# Mutating a minibinder against the glutaredoxin-like protein NrdH

The starting design is a 93-residue minibinder that lays four strands and their neighboring loops against helices and loops of its target, the glutaredoxin-like protein NrdH. All structures and binding outcomes here come from computational prediction, not from measurement.

Target sequence: MNKKIRPKLYTLSTCVHCTATKKFLKENGIEFDYVDVDKLNGQKKREILTEMSKISGDMRFPTIVIGKKVIIGFYEDKVREALGL

Starting design: QVNPEFERHLSRRELRRLERALERFRRLVERDPERVARRYGARVQRIGNDWLVNIGGGISVIFEVDGGIPMLLARPEISAREAARFFLRFVNR

Predicted structure:
């Protein structure tokens, strides 16, 4: 298990697949960072949305960044592979 | 008005054309987002106090409810000029 990789999630607080991603990571003992974009306002929101566009033009939630890998949507197999689980 | 990257890469005339098209499109989205989704085949979703419209081609438009500066966002491979042209074709179909 490679616990050095700390995922970063771009999420919506009301998104089922986002909640599933957070739950999966917690259950596997993986520390992660996330931002609920729907909870942001003003300049910070614009900065995060711009950041997301540079990662992926799809702008779908969740967007999961694990090291250099980007996973659009929650695909458990892809997340396990990126984390070496 | 639009995110600053476009001001650096478009002519004054192109910017005015883009800004007018964005304002017209904002009104359509705010008035009837479901119709926009059906009519244009776009993905329209509400994100807090914003509308996010994925228009395809790696390009999205974000509008704040009750005004604000719209954002036209694109994948890094897509230049500001390319994104503006794609949007203008999109809203005119």
């Amino acid at each position: 298990m490679n616990k050095k990789i700390r995922p970063k999630l771009y999420t919506l607080s009301t998104c089922v697949h986002c909640t599933a991603t957070k739950k999966f990571l917690k259950e596997n003992g993986i520390e992660f960072d996330y931002v609920d974009v729907d909870k942001l306002n003003g300049q910070k929101k614009r900065e995060i949305l711009t950041e997301m566009s540079k990662i992926s033009g799809d702008m779908r939630f969740p967007t999961i960044v694990i090291g250099k890998k980007v996973i659009i949507g929650f695909y458990e197999d892809k997340v396990r592979e990126a984390l070496g689980l | 008005q639009v995110n600053p990257e476009f001001e650096r890469h478009l002519s004054r005339r192109e910017l005015r054309r883009l800004e007018r098209a964005l304002e017209r499109f904002r009104r359509l989205v705010e008035r009837d987002p479901e119709r926009v989704a059906r009519r244009y085949g776009a993905r329209v979703q509400r994100i807090g106090n914003d509308w996010l419209v994925n228009i395809g081609g790696g390009i999205s438009v974000i509008f704040e409810v009750d005004g604000g500066i719209p954002m036209l966002l694109a994948r890094p491979e897509i230049s500001a000029r390319e994104a503006a042209r794609f949007f203008l074709r999109f809203v005119n179909r």

On the binder's first strand, I47 sits among target L12, V37, D38 and F61, while R43 pairs with target D58. On the second, D50 forms a salt bridge with target K45, L52 meets target M59, and N54 hydrogen-bonds to the backbone of target D58. Farther across the sheet, binder I62, M71 and L73 cover the target helix bearing R46, L49, T50 and S53.

Each candidate is made from the parent, the best design so far, and compared with it.

## G to S at position 68

Binder G68, in a loop, only grazes target R46. What happens when it becomes serine?

Prediction: The candidate scores level with the parent and is not kept. S68 still just grazes R46. Binder E64 gains a salt bridge with that arginine while binder L73 loses target S53, changes that may offset each other.

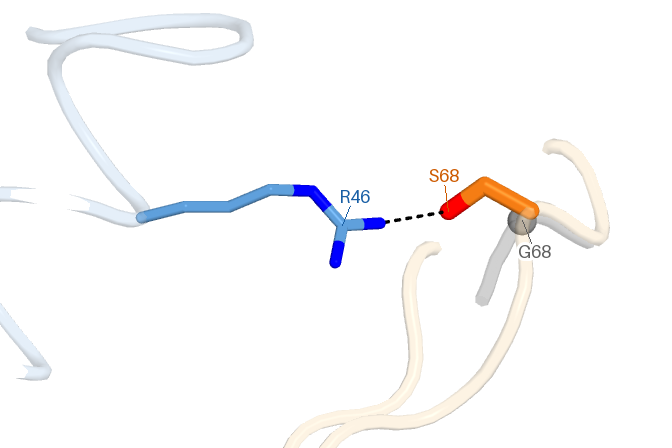
G to S at position 68 beside target R46, with the old residue gray, the new one orange and the target's residues blue. Only one of the repeated predictions is pictured each time, with dashes for its possible hydrogen bonds; the text follows the consensus of the predictions, so the two can differ.

## Q to E at position 45 and I to N at position 47

Binder Q45 skims target L12, M59 and F61, and I47, on the same strand, nestles among target L12, V37, D38 and F61. How do glutamate and asparagine fare in their places?

Prediction: Predicted affinity decreases sharply, and the parent stays. The binder can no longer be placed reliably. Putting a polar amide into a largely hydrophobic patch is a plausible cause, but the added charge could also contribute.

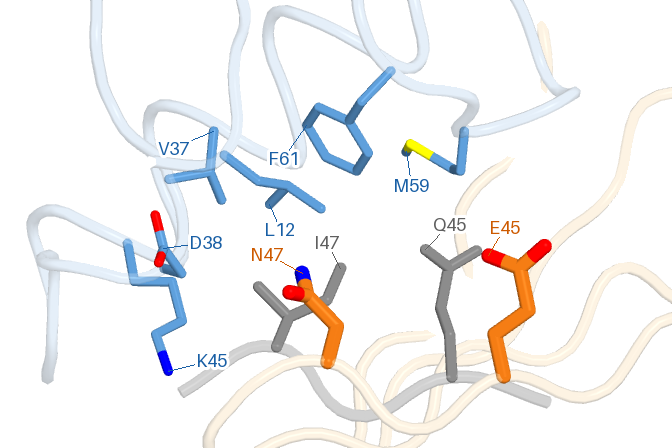
Q to E at position 45 and I to N at position 47, with target L12, V37, D38, K45, M59 and F61.

## I to F at position 47

Besides filling that patch, binder I47 makes a backbone hydrogen bond with target K45. What does an aromatic ring do here?

Prediction: This candidate underperforms in silico. F47 keeps target L12, V37 and D38 but loses F61 and the bond to K45, and binder L73 comes off target T50. The larger, flatter side chain probably shifts how the sheet sits.

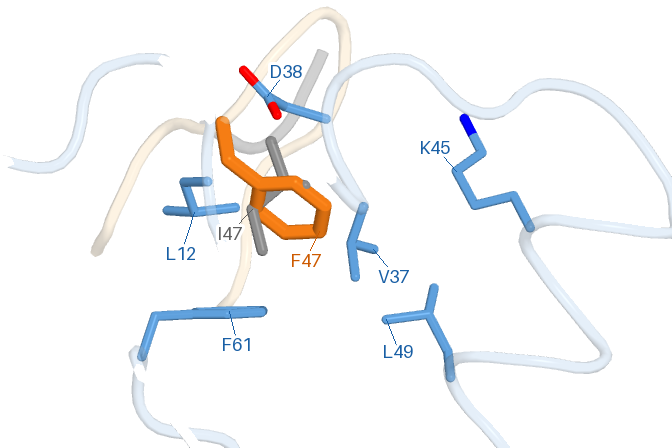
I to F at position 47, among target L12, V37, D38, K45, L49 and F61.

## N to H at position 54 and E to Q at position 64

Binder N54 bonds to the backbone of target D58, and E64, on the third strand, lies just within reach of target R46. What follows from histidine and glutamine there?

Prediction: The modelled interaction gets weaker. H54 leans on target D58 and bonds to the backbone of target G57 instead, while Q64 only brushes target G42 and R46. Either the altered hydrogen bonding or the loss of a negative charge near R46 could be responsible.

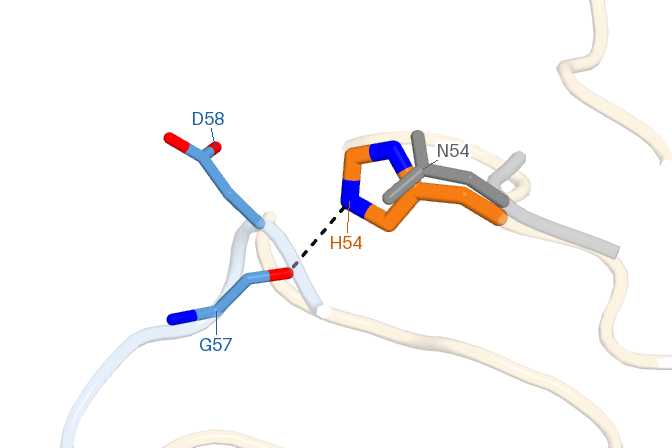
N to H at position 54, with target G57 and D58.

## R to H at position 75

The binder's loop residue R75 rests against target G57. How does the shorter histidine compare?

Prediction: It scores below the parent. H75 lies against target S56 instead, which suggests that arginine's reach and flexibility suit this target loop better than a compact ring.

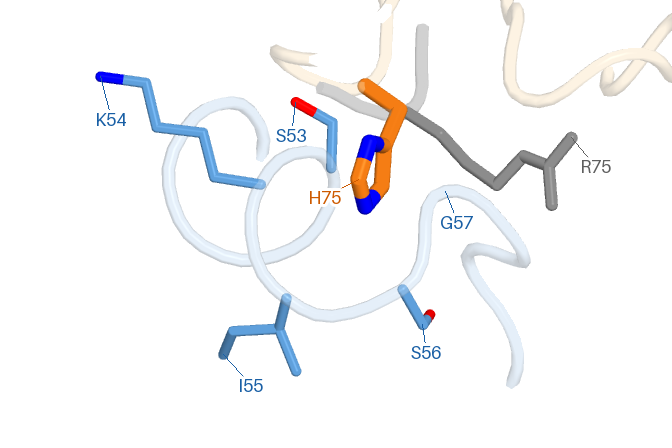
R to H at position 75, alongside target S53 through G57.

## S to A at position 60

Binder S60, on the third strand, makes glancing contact with target G57 and M59. Does removing its hydroxyl matter?

Prediction: Predicted affinity is essentially unchanged, and the parent stays. A60 retains a faint contact with target M59, and binder E64 gains a salt bridge with target R46. The hydroxyl seems to contribute little in this parent.

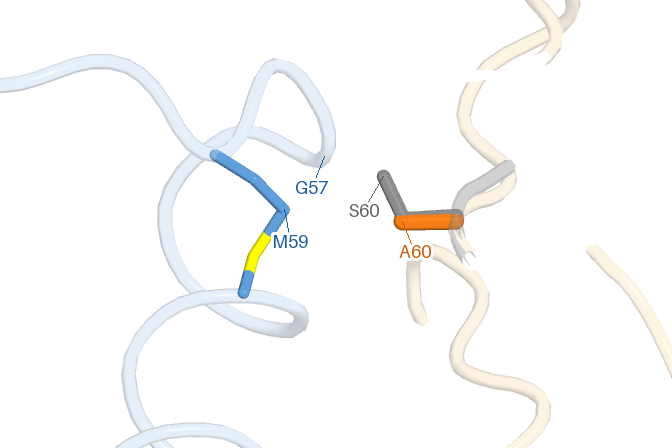
S to A at position 60, with target G57 and M59.

## A to K at position 74

On the binder's fourth strand, A74 scarcely reaches target S53. What does a long, positively charged lysine change?

Prediction: The candidate performs about like the parent in silico and is set aside. K74 makes a backbone hydrogen bond with target S53 but forms no salt bridge, so its charge probably goes unused.

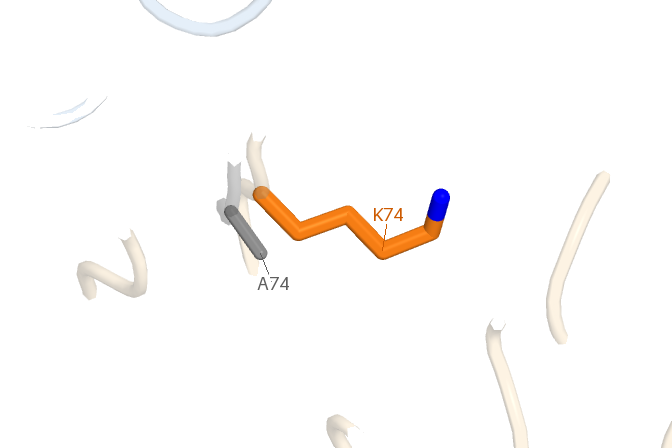
A to K at position 74, with no target residue near enough to show.

## Q to L at position 45 and D to Y at position 50

Binder Q45 lies at the fringe of target L12, M59 and F61, while D50 rests against target K45 in a salt bridge. What if they become leucine and tyrosine?

Prediction: The candidate scores far below the parent, and no dependable arrangement of the complex emerges. Tyrosine cannot replace the salt bridge, and leucine cannot hydrogen-bond as glutamine does, so either mutation may be at fault.

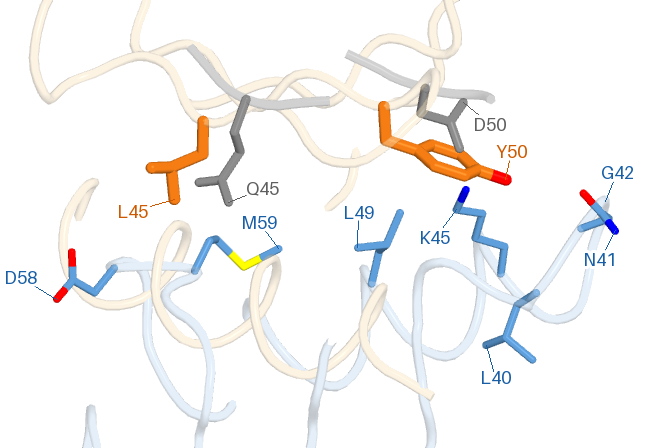
Q to L at position 45 and D to Y at position 50, overlaid on the parent's pose, with target residues including K45, L49, D58 and M59.

## I to W at position 47

Binder I47 contacts target L12, V37, D38 and F61. How does that patch respond to tryptophan, the largest side chain?

Prediction: Predicted affinity decreases. W47 reaches target L12, L49 and F61 but gives up V37, D38 and the backbone bond with K45. Binder S60 and E64 gain polar contacts, yet binder L73 loses target T50, as it does with phenylalanine. Aromatic bulk at position 47 appears to disturb the fit.

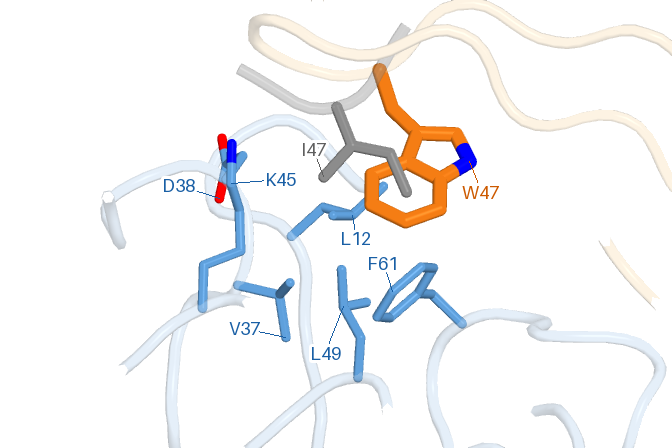
I to W at position 47, among target L12, V37, D38, K45, L49 and F61.

## M to W at position 71

Binder M71, on the fourth strand, lies along target R46. What is the effect of tryptophan here?

Prediction: The modelled interaction holds steady, and methionine stays. W71 rests on the same arginine, so the site seems to have room for a large ring without rewarding it.

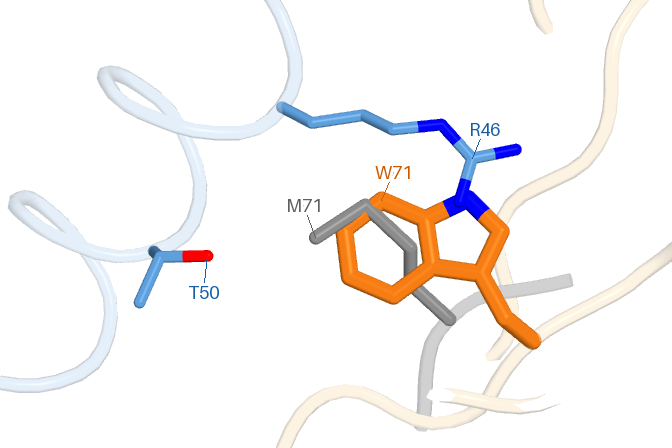
M to W at position 71, with target R46 and T50.

## S to T at position 60 and M to F at position 71

Binder S60 lightly touches target G57 and M59, and M71 covers target R46. How do threonine and phenylalanine do together?

Prediction: The pair underperforms in silico. T60 presses against target M59 and F71 keeps target R46, but binder L73 loses target S53. Since position 71 tolerates tryptophan, crowding by threonine's extra methyl is a reasonable guess, though neither mutation is tested alone.

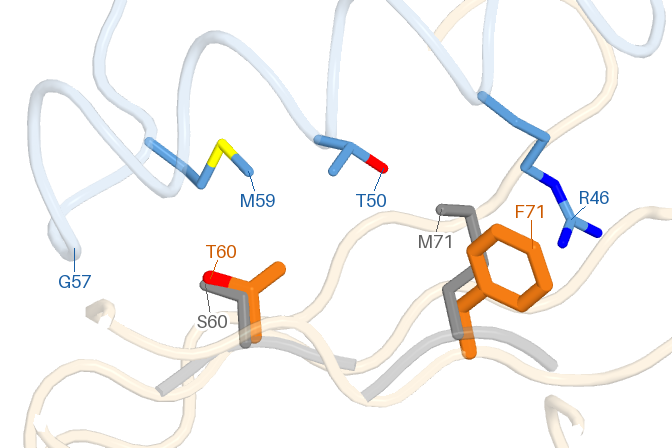
S to T at position 60 and M to F at position 71, with target R46, T50, G57 and M59.

## I to V at position 47 and P to R at position 76

Binder I47 occupies the patch around target L12 and V37, and P76, in a loop, sits against target K54. What comes of a smaller valine and a more flexible arginine?

Prediction: Predicted affinity increases, and this candidate becomes the parent. V47 releases target F61 but keeps L12, V37, D38 and the backbone bond with K45. R76 finds no lasting partner. Elsewhere, binder E64, L73 and R75 gain target R46, M59 and K54 respectively, while some other packing is lost. Less bulk or a freer loop may let the sheet resettle, but this candidate cannot separate the two.

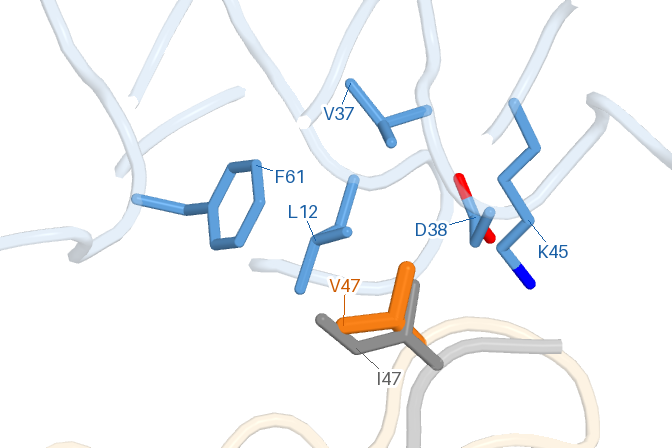
I to V at position 47, with target L12, V37, D38, K45 and F61.

## G to E at position 48 and A to N at position 74

Binder G48, in a loop, passes lightly by target D38 and K45, and A74 grazes target S53. What happens with glutamate and asparagine in their places?

Prediction: The modelled interaction gets much weaker. E48 lies against the equally negative target D38. Although N74 hydrogen-bonds with target K54, binder V47, L52 and E64 lose target V37, M59 and R46 respectively. Charge repulsion is the likeliest cause, though N74 may share the blame.

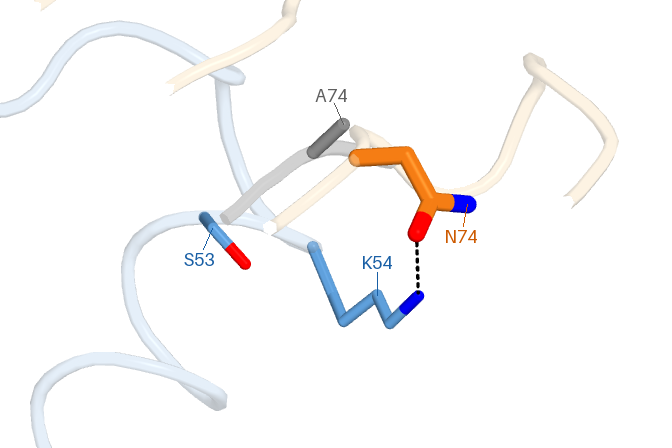
A to N at position 74, with target S53 and K54.

## G to N at position 58

The binder's loop residue G58 has only marginal contact with target G57. What does an asparagine side chain do there?

Prediction: The candidate outperforms the parent in silico and replaces it. N58 settles against target G57, binder N54 bonds to that glycine's backbone, and binder R43 gains a hydrogen bond and salt bridge with target D58. Binder L73 and R75 give up some packing, apparently outweighed by the closer hold on this target loop.

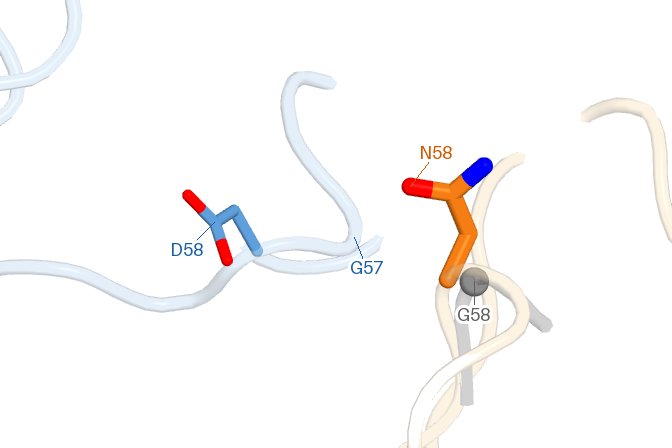
G to N at position 58, with target G57 and D58.

## F to L at position 6 and F to E at position 86

Binder F6 and F86 belong to the first and fourth helices, and neither consistently touches the target. Does changing them to leucine and glutamate register at the interface?

Prediction: The candidate scores below the parent. Neither new residue engages the target, yet binder N58 loses target G57, and a backbone bond to target K54, made by R76 in this parent, gives way to one from A74. The mutated residues' contacts offer no explanation, though the phenylalanines may support the binder's own fold.

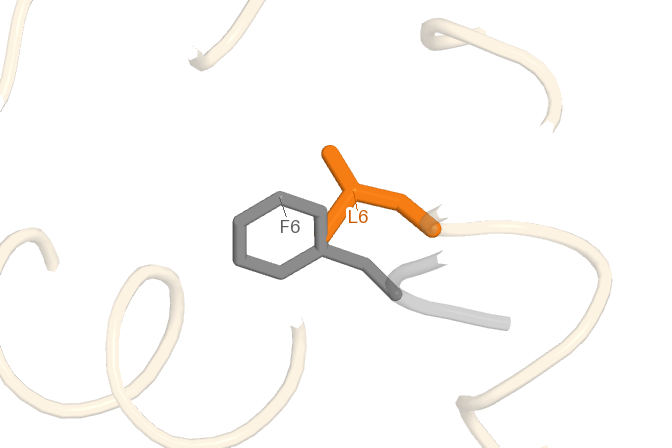
F to L at position 6, with no target residue near enough to show.

## L to F at position 73 and R to F at position 75

Binder L73 lies across target L49, T50 and S53, while R75 now only skirts target S53, K54, I55 and G57. How does phenylalanine at both positions fare?

Prediction: Predicted affinity decreases steeply, and the binder's placement becomes too uncertain to read contacts. A rigid ring may not fit where leucine meets the helix, and the other may suit the target loop poorly, as histidine seems to. Their separate effects are unknown.

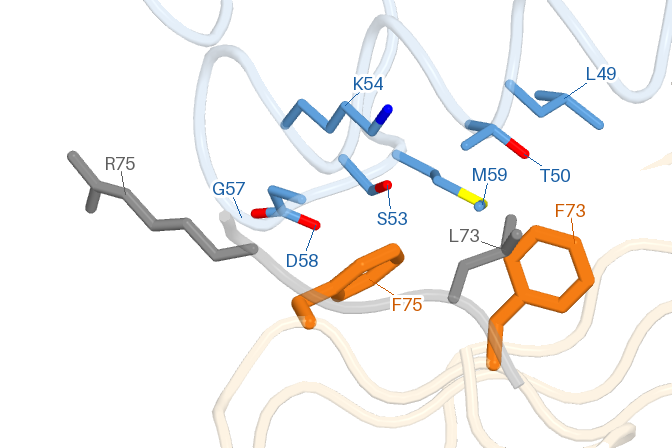
L to F at position 73 and R to F at position 75, with target residues including L49, T50, S53, K54 and G57.

## I to N at position 62

Binder I62, on the third strand, makes a hydrophobic contact with target L49. What results from a polar asparagine there?

Prediction: The modelled interaction gets stronger, and the mutation is carried forward. N62 still touches target L49. Binder L52 gains target F61, and binder N54 adds a hydrogen bond and packing with target D58. Meanwhile binder V47 loses its bond to target K45, and binder N58 and L73 leave target G57 and T50. The benefit looks indirect, perhaps a small repositioning of the sheet.

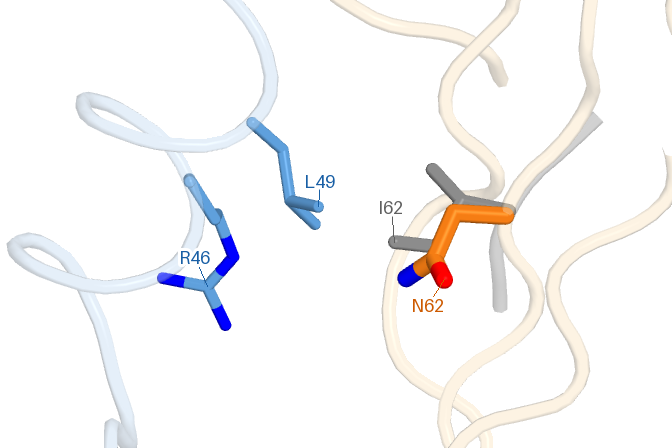
I to N at position 62, with target R46 and L49.

## I to K at position 59

Binder I59, also on the third strand, just brushes target G57. What if it becomes lysine?

Prediction: This candidate underperforms in silico. K59 engages G57 no more closely, and binder N54 loses its bond to that residue's backbone. Isoleucine, which favors strands, may help hold this part of the sheet in position.

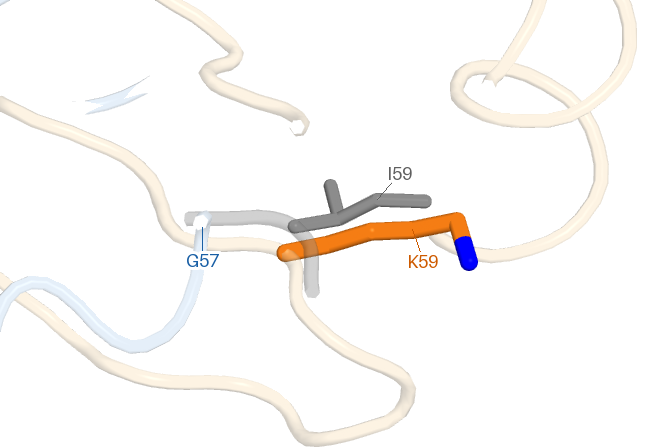
I to K at position 59, with target G57.

## R to P at position 76

In the current parent, binder R76 rests on target K54, and their backbones share a hydrogen bond. What does returning to proline do?

Prediction: Predicted affinity decreases, so arginine stays. P76 still touches K54, but the backbone bond is gone, plausibly because proline has no amide hydrogen and restricts the loop. Binder E5 loses its salt bridge with target K54, and binder N54 loosens from target D58. Contacts gained by binder V47, N58 and R75 apparently do not compensate.

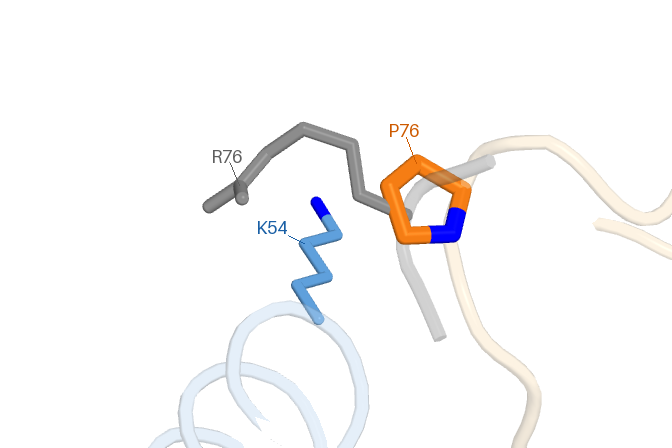
R to P at position 76, with target K54.

## The final design

The best design overall scores far above the start and has a confidently predicted interface. It carries I to V at position 47, G to N at position 58, I to N at position 62 and P to R at position 76.

Final sequence: QVNPEFERHLSRRELRRLERALERFRRLVERDPERVARRYGARVQRVGNDWLVNIGGNISVNFEVDGGIPMLLARREISAREAARFFLRFVNR

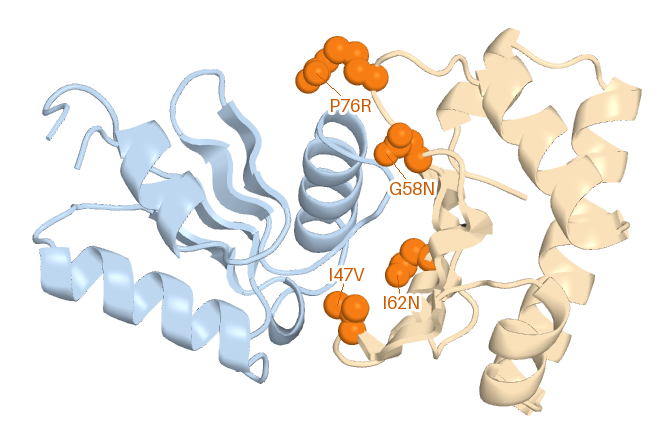
The whole final complex, with the target pale blue, the binder pale orange and side chains that differ from the start as orange spheres.

## What does NrdH want from a binder?

The predictions favor a sheet with modestly sized aliphatic side chains: binder V47 against target L12, V37 and D38, binder L52 against target M59 and F61, and binder L73 against target L49 and S53. Beside target L49, position 62 does better with asparagine than isoleucine, while position 71 accepts methionine or tryptophan over target R46.

Around that core, they favor polar partners. Binder R43, Q45, N54 and S60 hydrogen-bond to the target backbone from G57 to M59, with R43 also pairing with target D58, and asparagine is preferred to glycine at binder position 58. Acidic binder residues meet the target's basic helix, D50 at K45, E64 at K45 and R46, and E5 at K54. The backbones of binder R75 and R76 bond to those of target S53 and K54.

The predictions disfavor aromatic rings at binder position 47, histidine at 75, lysine at 59 and proline at 76. Paired mutations, where blame is less certain, also caution against a polar residue at 47, an acid beside target D38, a ring at 73, and replacing binder Q45, D50, N54 or the phenylalanines at 6 and 86.